# Side-chain substitutions in a minibinder against a bacterial helix-turn-helix transcriptional regulator

The surface covered by the binder comprised helices of a bacterial helix-turn-helix transcriptional regulator, together with neighbouring strand and loop residues. It combined small and hydrophobic side chains with several arginines. The binder, a helical protein of 85 residues, met it mainly through its second and fourth helices.

Target sequence: MTAARPTKRAATPLPGRPARGSATGRPIMALLDLLGRRWVQRVIWELRGDTLSFRALRAACDDVSPSVLAARLADLRTAGIVELTAQGYRLTADGQSLLQLMLPLHAWAERWARRMGRLEPSPR

Starting binder sequence: NNSPEDIADANRPENRIIHYLHFKERLELLKAEGGLSKADIRKAERMLRELQRLIAEAAPYNEINSQEVAIDDFLEELLQKLKAQ

All structures and outcomes reported here were computed from a structural model and remain plausible predictions, untested by experiment. Each design was made from, and compared with, the best one so far, termed the reference. Substitutions always refer to the binder.

1. In mutant Leu29Tyr, predicted target binding was diminished. Leu29, in binder helix 2, had rested against target Leu84, Thr85 and Ala86, whereas the variant could not be placed reliably. The larger, more polar tyrosine may have fitted this patch poorly, and leucine was retained.

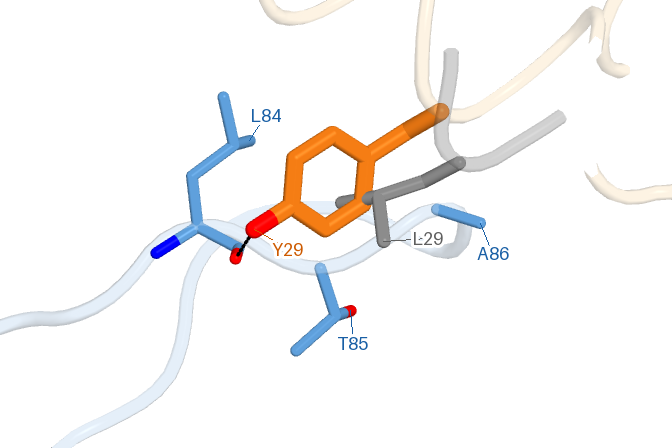
Leu29Tyr beside target Leu84, Thr85 and Ala86, with the old side chain in gray, the new one in orange and target residues in blue. Dashes in these pictures mark polar contacts in a single prediction; the text counts only contacts that most of the models share.

2. Predicted binding strength for the Arg26Phe variant was higher than for the reference. The helix 2 arginine had only grazed target Ser53, Phe54 and Leu84. Phenylalanine packed against target Leu84 and Ala86, and binder Ile18 gained contact with target Ala70. An aromatic ring probably suited this nonpolar patch better than a flexible, charged chain. This design became the reference.

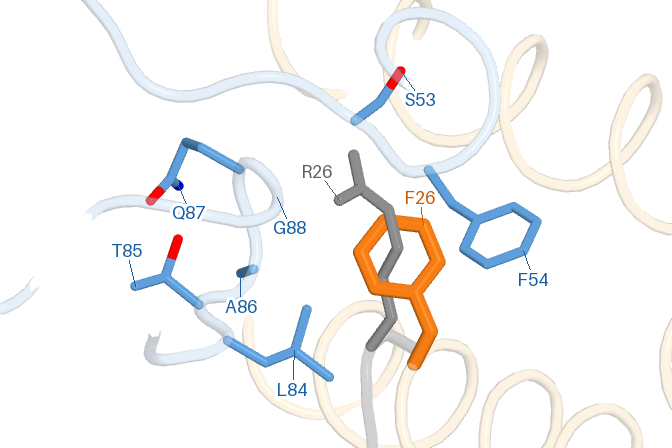
Arg26Phe with target Ser53, Phe54 and the segment from Leu84 to Gly88.

3. Modelling of Asn65His against the target placed it below the reference. Both side chains at this helix 4 position made only marginal contact with target Pro66, so the contacts did not explain the decline. Asparagine was kept.

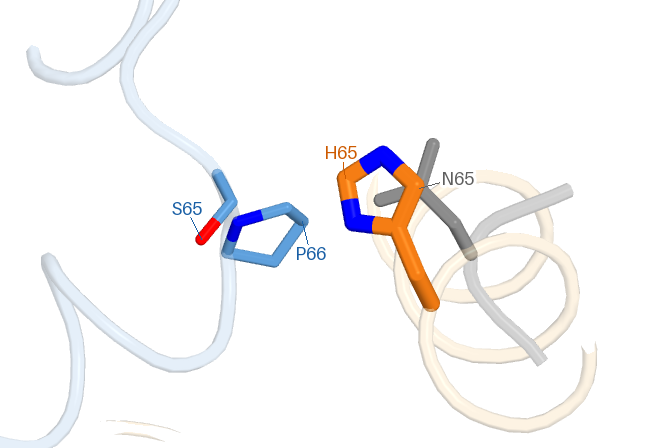
Asn65His near target Ser65 and Pro66.

4. Mutant Asp9Tyr showed weaker computed binding. Asp9, in binder helix 1, had touched target Val68 and formed a salt bridge with target Arg72. Tyrosine kept the former contact and reached target Ala71, but offered the arginine only a hydrogen bond. The added packing apparently did not repay the lost charge pairing, and the substitution was dropped.

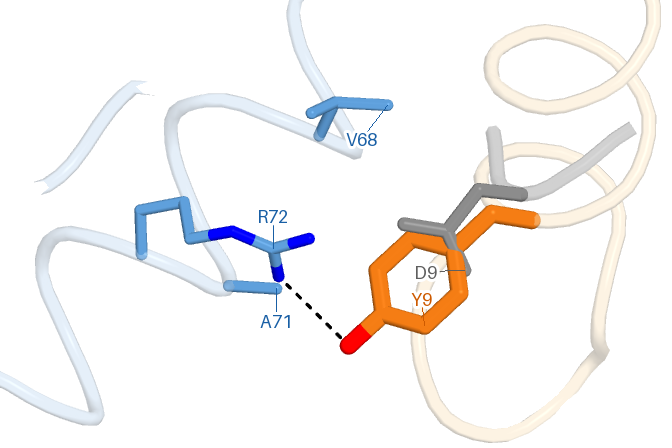
Asp9Tyr with target Val68, Ala71 and Arg72.

5. Binding of the variant combining Glu14Tyr and Glu25Trp was predicted to be far weaker than for the reference. In binder helix 2, Glu14 had lain against target Arg9, while Glu25 had paired with target Arg77 and touched Leu84. No dependable arrangement emerged for the variant, which was discarded. Exchanging acids near arginines for bulky rings was plausibly costly, although neither substitution was isolated.

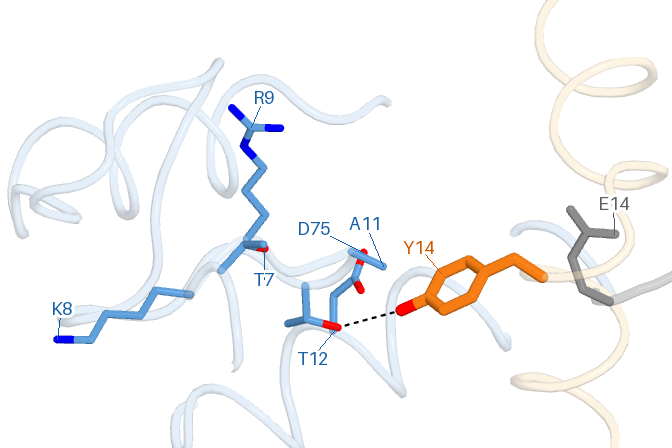
Glu14Tyr among target residues including Lys8, Arg9 and Asp75.

6. The prediction for Asn2Gly placed it far below the reference. Asn2, in a loop at the binder's amino terminus, had packed against target Ser65 and hydrogen-bonded to its backbone. Glycine held no persistent contact, suggesting that an anchor had been lost and perhaps that the terminus had loosened. Asparagine stayed.

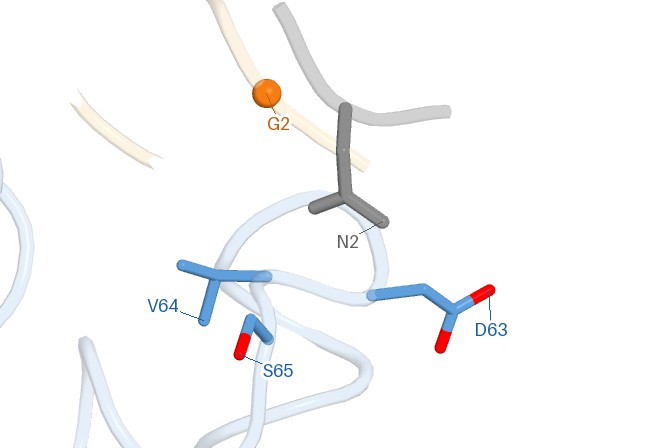
Asn2Gly beside target Asp63, Val64 and Ser65.

7. In the mutant carrying Asp9Leu and His19Tyr, modelled binding was greatly diminished. Binder Asp9 had paired with target Arg72, and His19 in helix 2 had sat among target Phe54, Pro66, Ser67 and Ala70. The variant's position on the target was uncertain. Loss of the charge, crowding by tyrosine, or both could have been responsible, and neither substitution was kept.

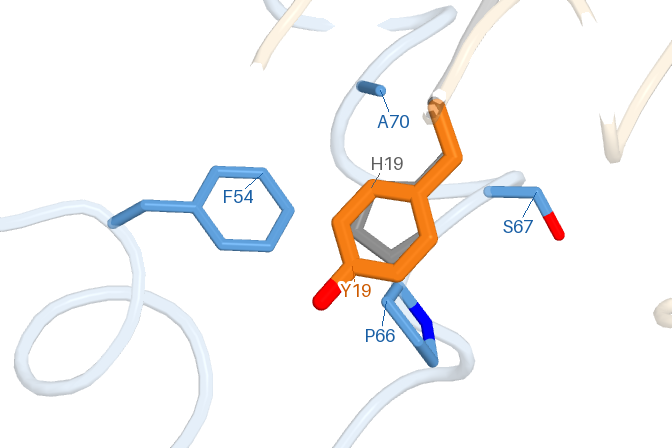
His19Tyr with target Phe54, Pro66, Ser67 and Ala70.

8. Expected binding strength with Asp9Ser and Leu30Arg was lower than for the reference. Serine lost the salt bridge to target Arg72 and scarcely reached Val68. The new helix 2 arginine packed against target Ala86, which leucine had only brushed. Binder Val69 also gained contact with target Pro66, and binder Asp72 a hydrogen bond to the backbone of target Arg55. The lost salt bridge may have outweighed these gains, though an added positive charge could also have been unfavourable. The pair was set aside.

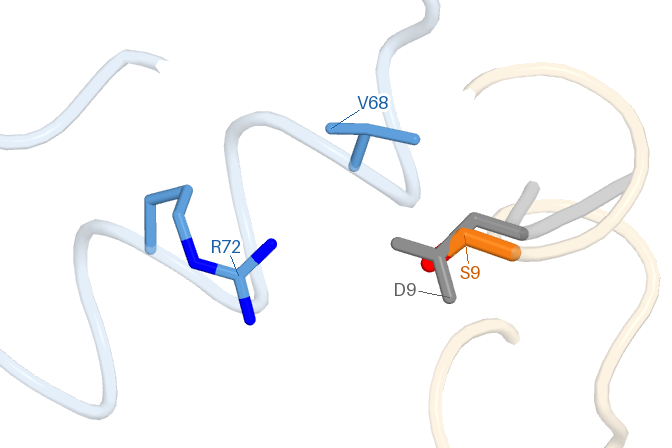
Asp9Ser with target Val68 and Arg72.

9. Modelling placed the combination of Glu68Leu and Val69Asp far below the reference. Glu68, in binder helix 4, had lain against target Pro66 and hydrogen-bonded to Ser67, whereas leucine kept only a glancing contact with that serine. The new aspartate formed a salt bridge with target Arg58, which valine had hardly reached. That pairing seemingly could not offset the loss of the glutamate, although the two effects were not separated. The reference was unchanged.

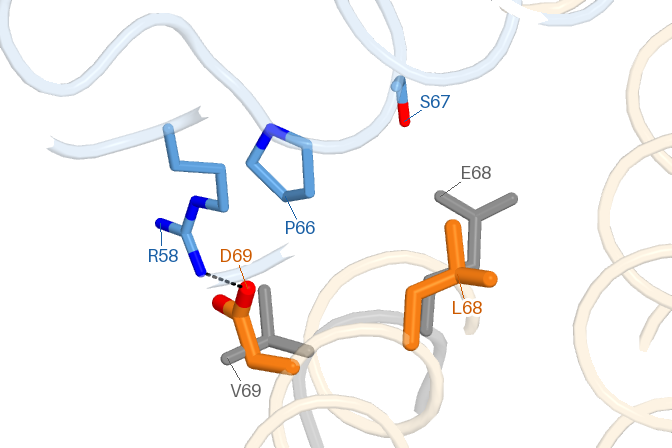
Glu68Leu and Val69Asp with target Arg58, Pro66 and Ser67.

10. Mutant Asp72Val had sharply reduced predicted binding. Asp72, in binder helix 4, had contacted target Phe54 and Arg55 and formed a salt bridge with Arg58. The variant yielded no trustworthy placement and was rejected. Valine cannot pair with arginine, and its branched side chain may also have fitted this helical site poorly.

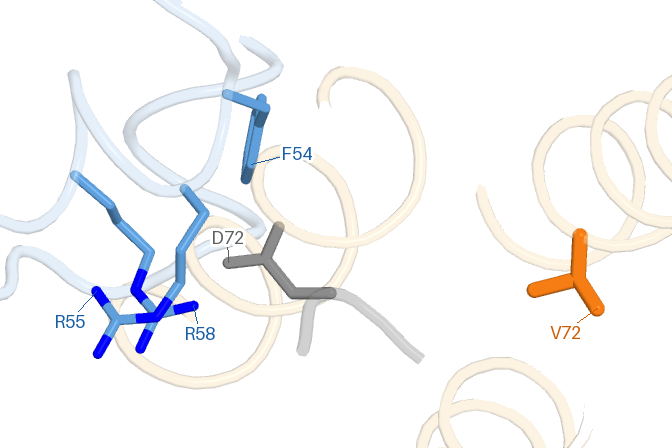
Asp72Val, laid onto the earlier design's pose, with target Phe54, Arg55 and Arg58.

11. Computed binding strength with His19Ala and Glu76Asp was far higher than for the reference. Of the histidine's target partners, Phe54, Pro66, Ser67 and Ala70, alanine kept only Ser67. Elsewhere in binder helix 2, however, Asn15 gained contact with target Ala71, His22 with target Leu84, and Phe23 with target Phe54. In binder helix 4, Asp76 preserved the glutamate's hydrogen bond to target Ser53 and its packing against Arg55. Shorter side chains may have let the helices settle more closely, but neither substitution could be credited alone. Both passed into the new reference.

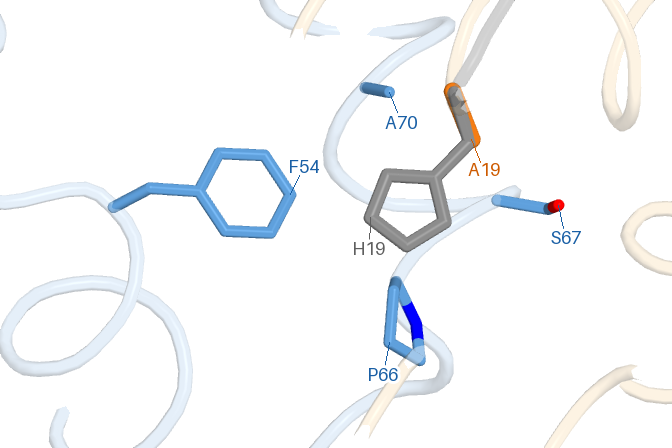
His19Ala with target Phe54, Pro66, Ser67 and Ala70.

12. The prediction for Lys43Arg placed it about level with the reference. Neither side chain at this helix 3 position engaged the target steadily, and the charge was conserved, which probably accounted for the indifference. Lysine was retained.

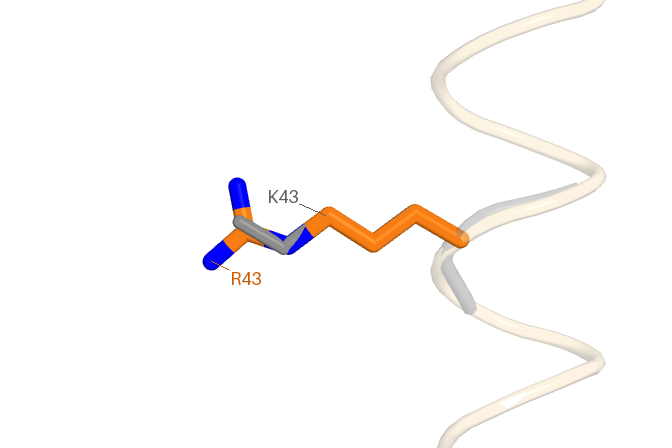
Lys43Arg, with no target residue near enough to be drawn.

13. In mutant Arg16Asp, predicted binding was essentially preserved. The helix 2 arginine had hydrogen-bonded to target Ser67, which aspartate only skimmed. Binder Asn15 gained contact with that serine, while binder Ala19 lost it. Hydrogen bonds from binder Asn65 to target Ser65 and from binder Glu68 to the target Ser67 backbone also disappeared. These contacts seemed dispensable or compensated, but the substitution was not adopted.

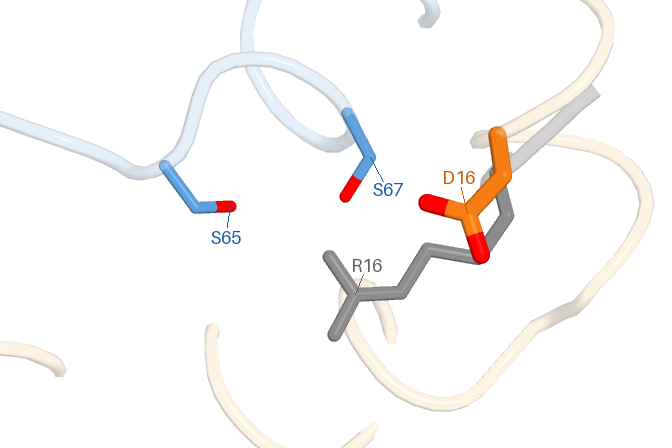
Arg16Asp near target Ser65 and Ser67.

14. Modelled binding strength for the Leu79Ser variant was similar to that of the reference. The helix 4 leucine had rested on target Gln87, whereas serine only brushed Ala86. Binder Glu5 gained a salt bridge with target Arg38, while binder Phe26 lost contact with target Leu84 and binder Glu68 lost its bond to the target Ser67 backbone. Gains and losses may have balanced, and leucine was kept.

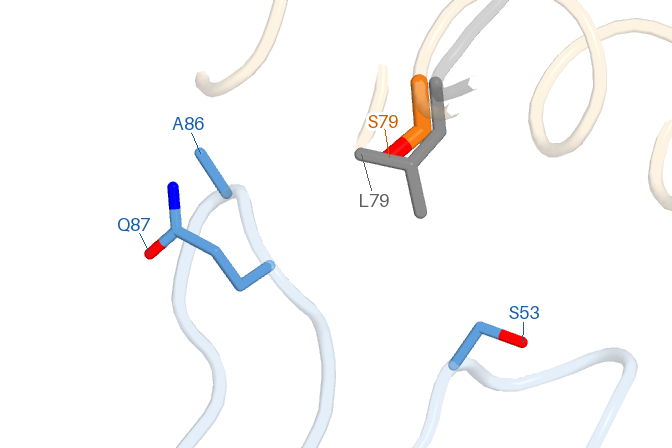
Leu79Ser with target Ser53, Ala86 and Gln87.

15. Modelling of Asp9Glu with Glu33Gln placed the pair roughly level with the reference. Binder Glu9 maintained the salt bridge to target Arg72 and added contact with Val68, while Gln33 in binder helix 2 touched target Ala86 as glutamate had. Binder Asn15 gained a hydrogen bond from its backbone to target Ser67, and binder Glu68 lost its bond to that serine's backbone. Both substitutions were probably tolerated because they conserved existing interactions, but neither was carried forward.

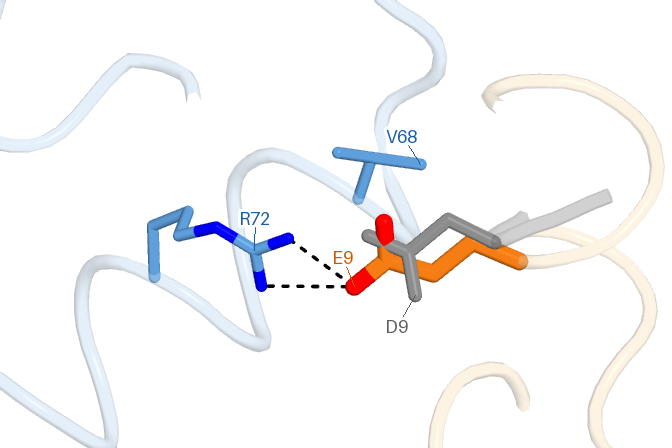
Asp9Glu with target Val68 and Arg72.

16. In the mutant bearing His22Val and Lys83Leu, expected binding was diminished. His22, in binder helix 2, had packed among target Phe54, Leu84 and Tyr89 and hydrogen-bonded to the tyrosine. Valine touched target Phe54 and Ala70 instead. Binder Phe23 gained contact with target Pro66, but binder Leu29 and Val69 lost target Thr85 and Arg58, respectively. Position 83, in binder helix 4, hardly reached target Gln87 in either form, so removal of the histidine was the likelier, though unproven, cause. Neither substitution was kept.

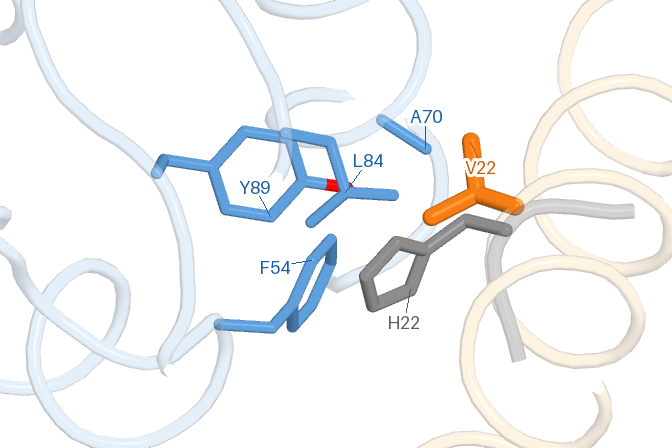
His22Val with target Phe54, Ala70, Leu84 and Tyr89.

The best design overall was design 11, which carried Arg26Phe, His19Ala and Glu76Asp. It was predicted to bind far better than the starting design, and its interface was modelled with confidence.

Final binder sequence: NNSPEDIADANRPENRIIAYLHFKEFLELLKAEGGLSKADIRKAERMLRELQRLIAEAAPYNEINSQEVAIDDFLDELLQKLKAQ

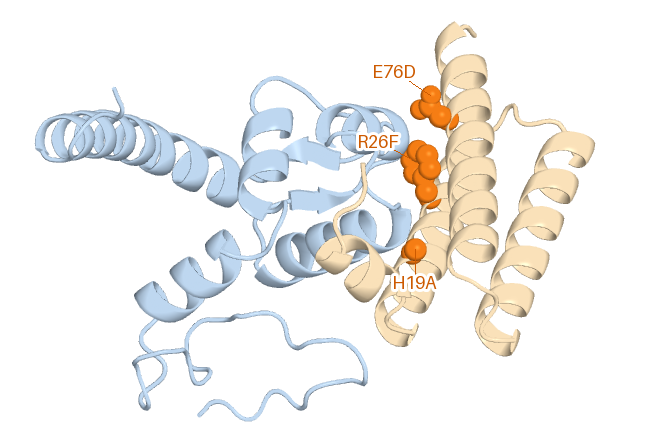
The whole final complex, with the target in pale blue, the binder in pale orange and the side chains from His19Ala, Arg26Phe and Glu76Asp as orange spheres.

Taken together, the predictions favoured a binder whose helix 2 laid nonpolar side chains on the target: Phe23 against target Phe54, and Phe26 and Leu29 against target Leu84 and Ala86. Binder His22 supplied both packing and a hydrogen bond to target Tyr89. A small residue at binder position 19 was favoured in combination with a short acid at 76.

Around this patch, the predictions favoured acids facing the target's arginines: aspartate or glutamate at binder position 9 for target Arg72, glutamate at 25 for target Arg77, and aspartates at 72 and 73 for target Arg55 and Arg58. They also favoured hydrogen-bonding side chains at binder positions 2 and 68, facing target Ser65 and Ser67. They disfavoured glycine at binder position 2, tyrosine at 29, histidine at 65 and loss of the acid at 9 or 72. On the less certain evidence of paired substitutions, they also argued against large aromatic residues at 14, 19 and 25, valine at 22 and leucine at 68.